The target is a glutaredoxin domain-containing protein, or possibly one domain of it.

Target sequence: MPKVTIYTTPTCVYCKMTKDFFKENNVTYEEKDVSVDAAARDEMVAKSNQMGVPVIDIDGELTIGFDKERILKLLNINK

Starting nanobody, numbered sequentially along the chain: QVQLQESGGGLVQAGGSLRLSCAASGSDFEDDEYTWYRQAPGKQREWVATMFEDYEIFYASSVEGRFTLSRDNAKNTVYLQMNSLKPEDTAVYYCNLFDPFQQYWGQGTQVTVSS

Folding the sequences together gives this model.
């Protein structure tokens, strides 16, 4: 099982869509809310060099924004 | 096409103020994130301030209390008010718009703070 982390804000529509997509596909993920967690904000910027959400980390491979095709490819790498 | 145009940069003495503008066209900006980044010569691009889609605003610790991000939706423009400027604020400042699928960048505006 890949390690999946998603950086979000509570009002981010595409963050919700990403989480729904993960739930539909039985993907376990850790969520970090960058609106309240300053350490998570710093972490996201350090990894991605940008502040937009969602940022999706699948075993160290980042996807910026809800790119469903890329996410599906990265999830398949760990079969 | 989304286009961003920065303005308001220039030369200023330490302790002075500047207001940067980022005018956006070609998008519905209600759901977008606006961010200012800056890059000094030979350094990595540094995050400065972000306004999320719900108008929550966050600042890098190096500028918090000195810089203020605001928005005029009628003009599709965000502003970065920079007060108490220091020589280390010298950089090219870039406006960025993120619509969860794409990043859009302005051309940058030079800010130079003399000691």
């Amino acid at each position: 099982m890949p390690k999946v982390t998603i950086y979000t804000t509570p009002t981010c529509v595409y963050c919700k869509m990403t989480k729904d997509f993960f739930k539909e596909n039985n993907v376990t993920y850790e969520e970090k809310d960058v609106s309240v967690d300053a350490a998570a904000r710093d972490e996201m910027v350090a990894k991605s060099n940008q502040m937009g959400v969602p940022v999706i980390d699948i075993d160290g491979e980042l996807t910026i924004g809800f790119d469903k095709e890329r996410i599906l490819k990265l999830l398949n790498i760990n079969k | 096409q989304v286009q961003l145009q920065e303005s308001g940069g220039g030369l200023v003495q330490a302790g002075g103020s500047l207001r940067l503008s980022c005018a956006a066209s070609g998008s519905d900006f209600e759901d977008d994130e606006y961010t200012w980044y800056r890059q000094a010569p030979g350094k990595q691009r540094e995050w400065v301030a972000t306004m999320f889609e719900d108008y929550e605003i966050f600042y890098a610790s190096s500028v918090e209390g000195r810089f203020t991000l605001s928005r005029d939706n009628a003009k599709n423009t965000v502003y970065l008010q920079m007060n108490s400027l220091k020589p280390e604020d010298t950089a090219v400042y870039y406006c960025n718009l993120f619509d969860p699928f794409q990043q859009y960048w302005g051309q940058g505006t030079q800010v130079t703070v003399s000691s």

All structures here are computed, and the effect of each substitution is inferred from a prediction, not measured.

What happens when the nanobody's CDR2 takes Phe52 to Tyr and Phe58 to Gln? Predicted binding is reduced, so the starting design remains the parent sequence. Phe52 lay against target Thr9, Met51 and Val53, and Phe58 against target Ser35 and Arg41. The mutant cannot be placed reliably on the target, so its contacts offer no explanation.

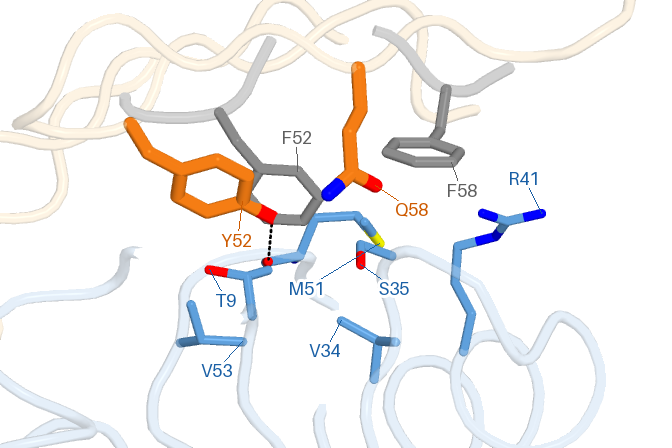
Phe52 to Tyr and Phe58 to Gln near target Thr9, Ser35, Arg41 and Met51, with old side chains gray, new ones orange and target residues blue. Dashes in these pictures mark polar contacts in a single prediction; the text goes by what most predictions agree on, which may be fewer bonds.

How do Glu53 to Tyr in CDR2 and Phe98 to Trp in CDR3 fare? Predicted binding is essentially unchanged, and the parent sequence stays. Glu53 hydrogen-bonded to the backbone of target Cys12, and Tyr53 extends this to Thr11 and Val13. Phe98 covered target Gly52, Val53 and Ile64, while Trp98 adds Gly65 and bonds to the Val53 backbone. Larger rings seem to fit without any net benefit.

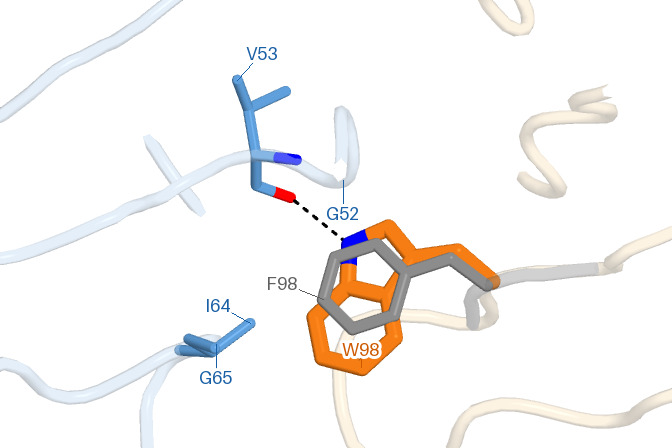
Phe98 to Trp beside target Gly52, Val53, Ile64 and Gly65.

What about Glu33 to Asp in CDR1 with Phe52 to Ala? This mutant comes out behind in the prediction and is dropped. Glu33 touched target Gly52 and bonded to the target's Val53 backbone. The new complex is too uncertain to read, though shorter side chains at both positions may simply fail to reach.

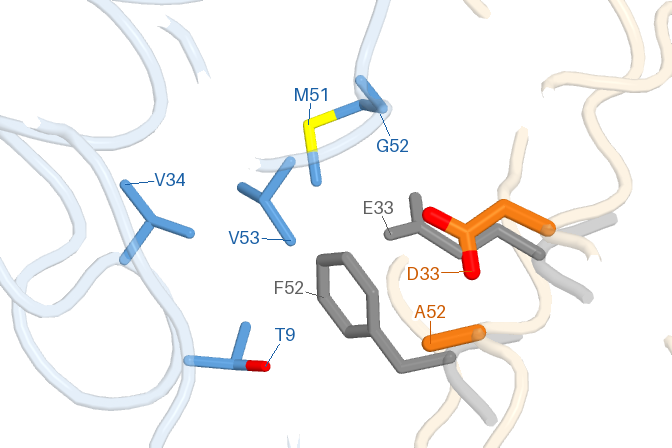
Glu33 to Asp and Phe52 to Ala near target Thr9, Met51, Gly52 and Val53.

What follows from Glu33 to Gln and Phe58 to Leu? Predicted binding is improved, and both substitutions enter the parent sequence. Gln33 keeps the bond to the target's Val53 backbone and rests against that residue instead of Gly52. A neutral amide may be easier to bury here than a charge. Leu58 retains the ring's contacts with target Ser35 and Arg41, and binder Trp47 and Phe98 gain target Arg41 and Gly65, respectively. The credit belongs to the pair.

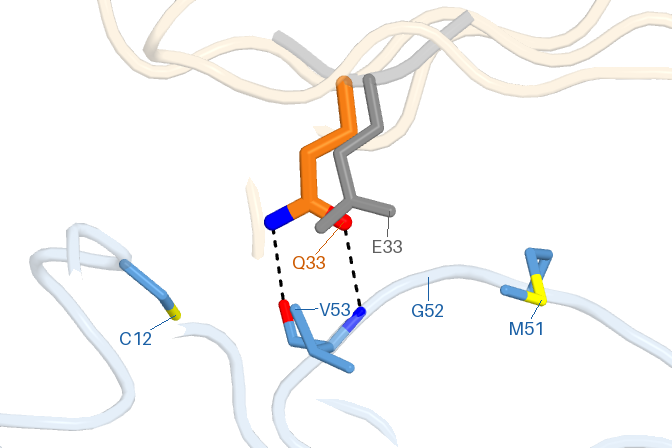
Glu33 to Gln beside target Met51, Gly52 and Val53.

How does the mutant with Asp31 to Gln in CDR1 and Gln103 to Tyr in CDR3 compare? It is expected to be a weaker binder and is set aside. Asp31 only grazed target Val13, and Gln31 finds no lasting partner. Tyr103 preserves a hydrogen bond to target Gln50 and adds packing there and at Ile64, so the contacts do not readily explain the decline.

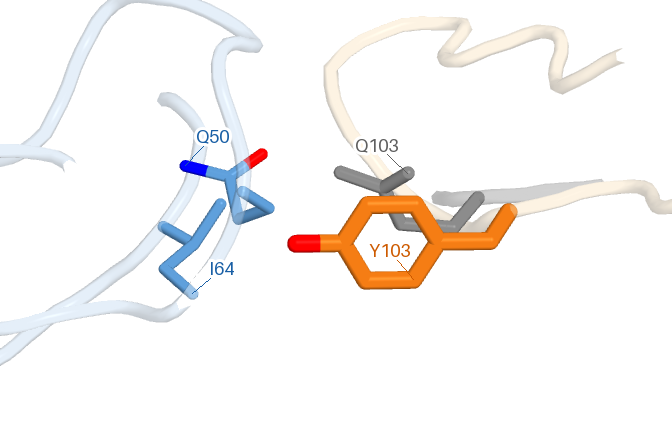
Gln103 to Tyr beside target Gln50 and Ile64.

What comes of Thr35 to Ala in CDR1 with Phe98 to Tyr? The pair is predicted to be harmful and is not kept. Ala35 loses a faint contact with target Met51. Tyr98 bonds to the backbone of target Pro54 and Gly65, but binder Arg45 loses its bond to target Asn49, and binder Gln33 its packing against target Val53. Accommodating the hydroxyl may shift the rest of the interface.

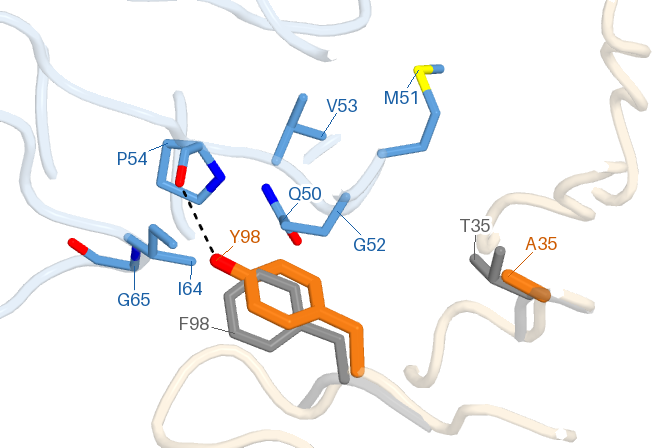
Phe98 to Tyr and Thr35 to Ala near target Met51, Val53, Pro54 and Gly65.

What do Asp54 to Gln in CDR2 and Phe98 to Ile do? Predicted binding is weaker, and the parent sequence stands. Gln54 still touches target Thr11 but lacks the aspartate's hydrogen bond. Of the target patch that Phe98 covered, Ile98 reaches only Gly52, and binder Gln103 loses its bond to target Gln50. A branched side chain probably covers this glycine-rich surface less well than a flat ring.

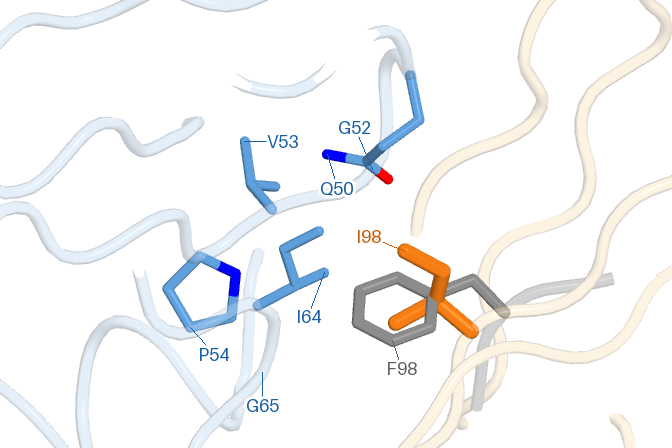
Phe98 to Ile near target Gly52, Val53, Ile64 and Gly65.

What is the result of Phe52 to Ala with Leu58 to Ile? The mutant falls far behind in the prediction and is discarded. Ile58 meets target Ser35 and Arg41 as Leu58 did, whereas Ala52 merely brushes target Thr9 and Thr11. Losing the ring against target Thr9 and Val53 is the likelier cause, in keeping with the earlier Ala52 mutant.

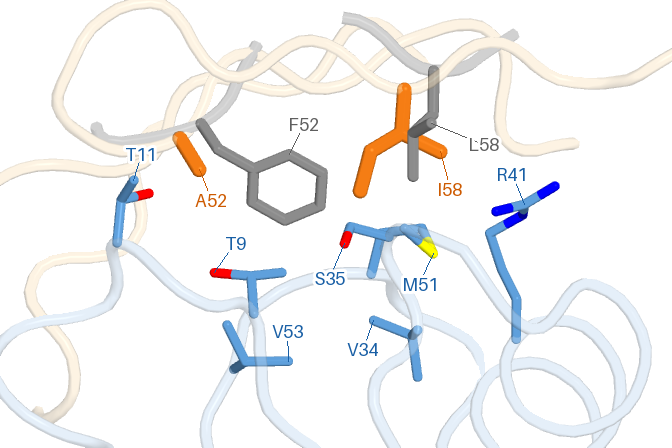
Leu58 to Ile and Phe52 to Ala near target Thr9, Ser35, Arg41 and Val53.

How does Asp31 to Glu fare alongside Phe98 to Ala? Predicted binding is greatly reduced, and neither is retained. No dependable binding arrangement emerges. Asp31 had only a marginal contact with target Val13, so suspicion falls mainly on removing the ring that spanned target Gly52, Val53, Ile64 and Gly65.

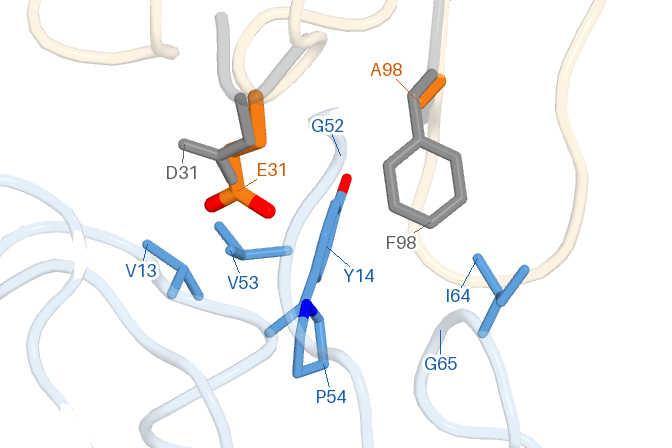
Phe98 to Ala and Asp31 to Glu near target Val13, Gly52, Ile64 and Gly65.

What if Glu53 to Met is combined with Pro100 to Leu in CDR3? A weaker binder is expected, so the parent sequence is kept. Met53 trades contact with target Cys12 for a light touch on Val13. Leu100 still meets target Tyr14 but loses the proline's main-chain hydrogen bond with target Phe66. Proline's rigidity may hold the loop in position for that bond.

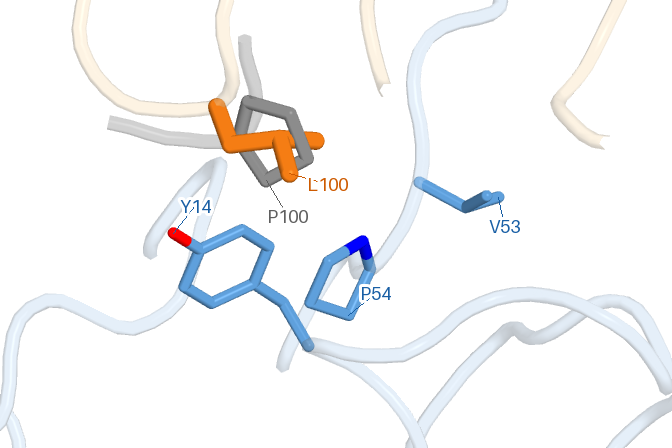
Pro100 to Leu near target Tyr14, Val53 and Pro54.

What happens with Phe52 to Tyr and, in CDR3, Phe101 to Asn? The mutant comes out ahead in the prediction and becomes the parent sequence. Tyr52 keeps the ring against target Thr9 and Val53 and adds a hydrogen bond to the Met51 backbone. Asn101 exchanges contact with target Tyr14 for a bond to the Phe66 backbone. At target Thr11, binder Glu53 and Glu56 gain bonds as Asp54 loses one. Satisfying exposed backbone groups plausibly helps, and the first mutant's setback may reflect Gln58 or its different background more than Tyr52.

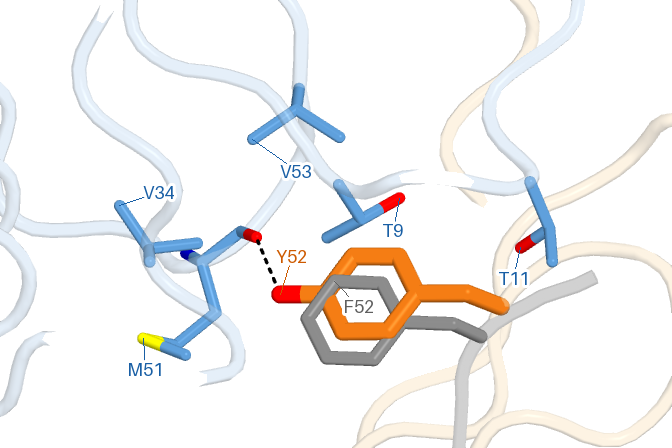
Phe52 to Tyr beside target Thr9, Met51 and Val53.

What is the effect of Glu53 to Asp with Gln103 to His? Predicted binding is stronger, and both are carried forward. Asp53 touches only target Thr11, giving up the glutamate's links to target Thr11, Cys12 and Val13 in favor of that simple packing, while binder Glu56 gains a bond and packing at target Thr9. His103 keeps the bond to target Gln50 and also lies against it. The gain may come from this ring, from the resettled CDR2, or from both.

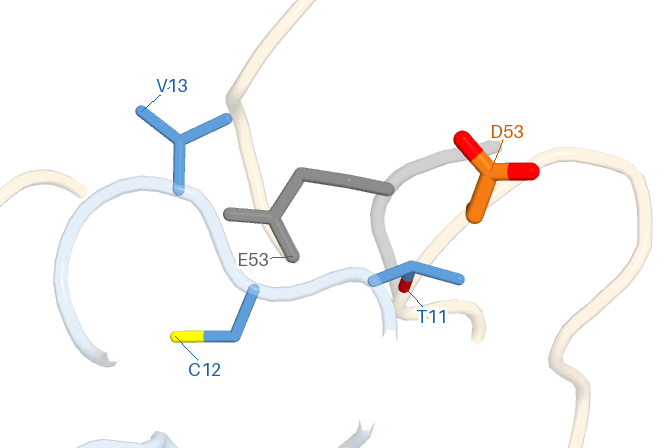
Glu53 to Asp beside target Thr11, Cys12 and Val13.

How do Asp53 to Ser and His103 to Glu compare? Together they are predicted to be harmful, and the parent sequence stays. Ser53 replaces packing against target Thr11 with a hydrogen bond. Glu103 touches target Gln50 without bonding to it, and binder Tyr37 loses contact with that residue. A looser hold on target Gln50 is a plausible cause.

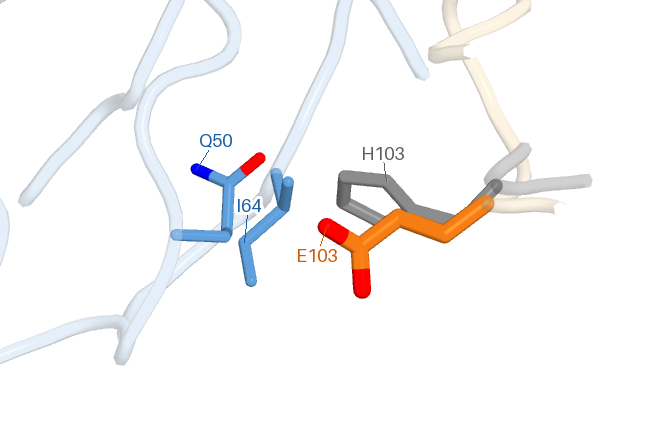
His103 to Glu near target Gln50 and Ile64.

What about Glu56 to Leu in CDR2 with Asn101 to Ser? Predicted binding is reduced, and the mutant is dropped. Glu56 hydrogen-bonded to target Thr9 and Thr11, which Leu56 cannot do, although it touches Thr9 and Ser35. Ser101 seems too short to keep the asparagine's contacts with target Gly65 and Phe66. Either loss could matter.

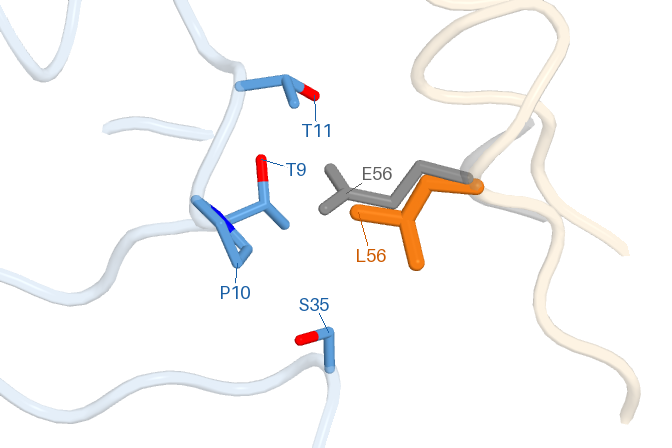
Glu56 to Leu near target Thr9, Thr11 and Ser35.

What do Glu56 to Tyr and His103 to Tyr bring? The mutant is expected to be a much weaker binder and is not kept. Tyr56 lies against target Pro10, Thr11 and Ser35 without the glutamate's hydrogen bonds. Tyr103 still bonds to target Gln50 and reaches Ile64, but binder Tyr37 and Asn101 lose packing against target Gln50 and Gly65, respectively. Added aromatic surface apparently cannot make up for these losses.

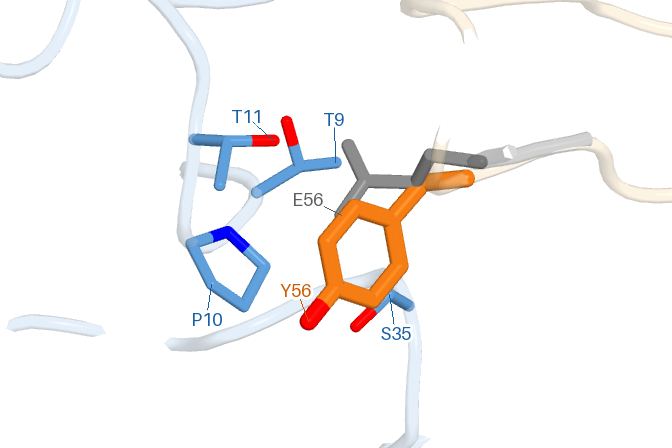
Glu56 to Tyr near target Thr9, Pro10, Thr11 and Ser35.

How does the design respond to Asp31 to Met and Asn101 to Tyr? It comes out behind in the prediction, leaving the parent sequence in place. Asp31 now rests against target Val13 and Tyr14, contacts that Met31 loses. Tyr101 turns to target Tyr14, as the original phenylalanine did, abandoning Gly65 and the Phe66 backbone. That bond may be worth more than ring contact.

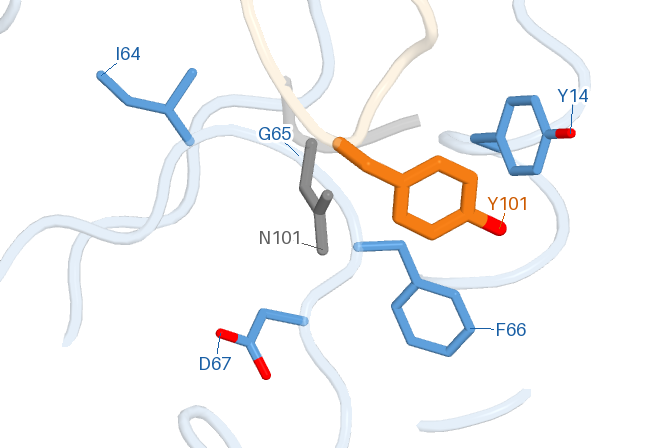
Asn101 to Tyr near target Tyr14, Gly65 and Phe66.

What follows from Tyr52 to Arg with Glu56 to Met? Predicted binding is far weaker, and both are discarded. Arg52 leaves target Thr9, Met51 and Val53 for Cys12. Met56 touches target Thr9, Pro10 and Ser35 but makes no hydrogen bonds. Binder Pro100 also loses its bond with target Phe66, suggesting that the disturbance spreads from CDR2 to CDR3.

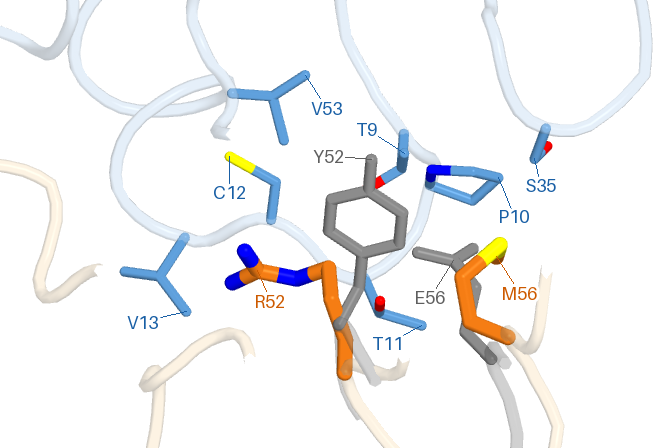
Glu56 to Met and Tyr52 to Arg near target Thr9, Thr11, Cys12 and Val53.

What happens when Glu56 to Leu accompanies Asp99 to Arg in CDR3? The combination is predicted to be harmful, so the parent sequence stands. Leu56 again swaps the bonds to the target threonines for packing against Thr9 and Ser35. Asp99 hydrogen-bonded to target Tyr14, whereas Arg99 settles on nothing. Both carboxylates may be useful acceptors, though their effects are not separated.

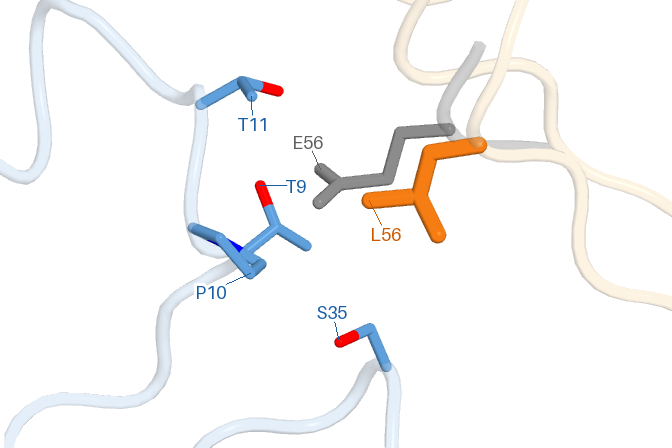
Glu56 to Leu near target Thr9, Pro10, Thr11 and Ser35.

What is the outcome of Tyr52 to Phe with Asn101 to Lys? Predicted binding drops sharply, and the mutant is set aside. Phe52 lies against target Thr9, Met51 and Val53 but has no hydroxyl for the Met51 backbone. Lys101 only skims target Ile64 and Phe66. Losing both backbone bonds probably accounts for much of the fall.

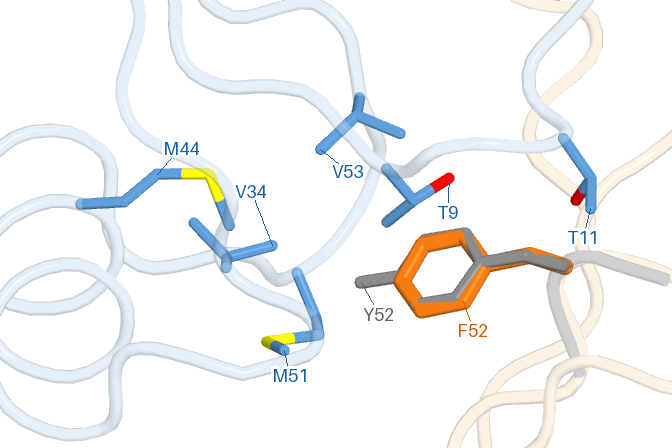
Tyr52 to Phe beside target Thr9, Met51 and Val53.

The best design overall carries Glu33 to Gln, Phe52 to Tyr, Glu53 to Asp, Phe58 to Leu, Phe101 to Asn and Gln103 to His. It is expected to be a much stronger binder than the start, and its interface is modelled with confidence.

Final sequence: QVQLQESGGGLVQAGGSLRLSCAASGSDFEDDQYTWYRQAPGKQREWVATMYDDYEILYASSVEGRFTLSRDNAKNTVYLQMNSLKPEDTAVYYCNLFDPNQHYWGQGTQVTVSS

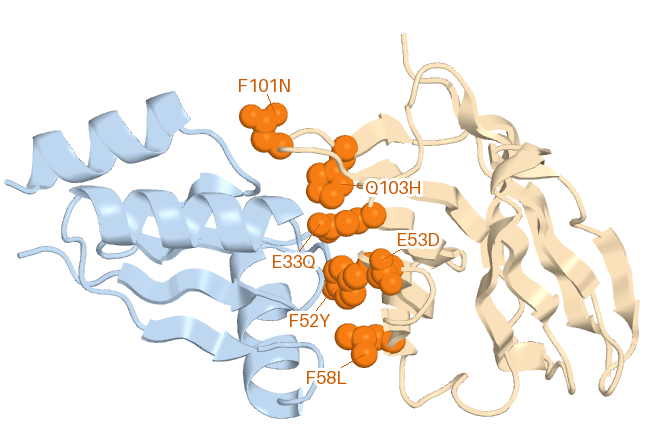
The whole final complex, with the target pale blue, the binder pale orange and side chains that differ from the start as orange spheres.

Because substitutions came in pairs, preferences at single positions remain inferences. The predictions favor aromatic rings at two binder positions: Phe98 over target Gly52, Ile64 and Gly65, and Tyr52 against target Thr9 and Val53. They also favor hydrogen bonds to the target's backbone, from binder Gln33 to Val53, Tyr52 to Met51, and Pro100 and Asn101 to Phe66. Framework Tyr37 and Arg45 add bonds to target Met51 and Asn49.

Around these, the favored binder has an acidic Glu56 for target Thr9 and Thr11, a short Asp53 beside target Thr11, Asp31 and Asp99 near target Tyr14, Leu58 against target Ser35 and Arg41, and His103 bonding to target Gln50. The predictions argue against removing the rings at 52 or 98, putting hydrophobic side chains at 56, replacing Pro100 with leucine, or giving up the amide at 101. Extra bulk that merely adds contact, such as tyrosine at 103, shows no predicted benefit.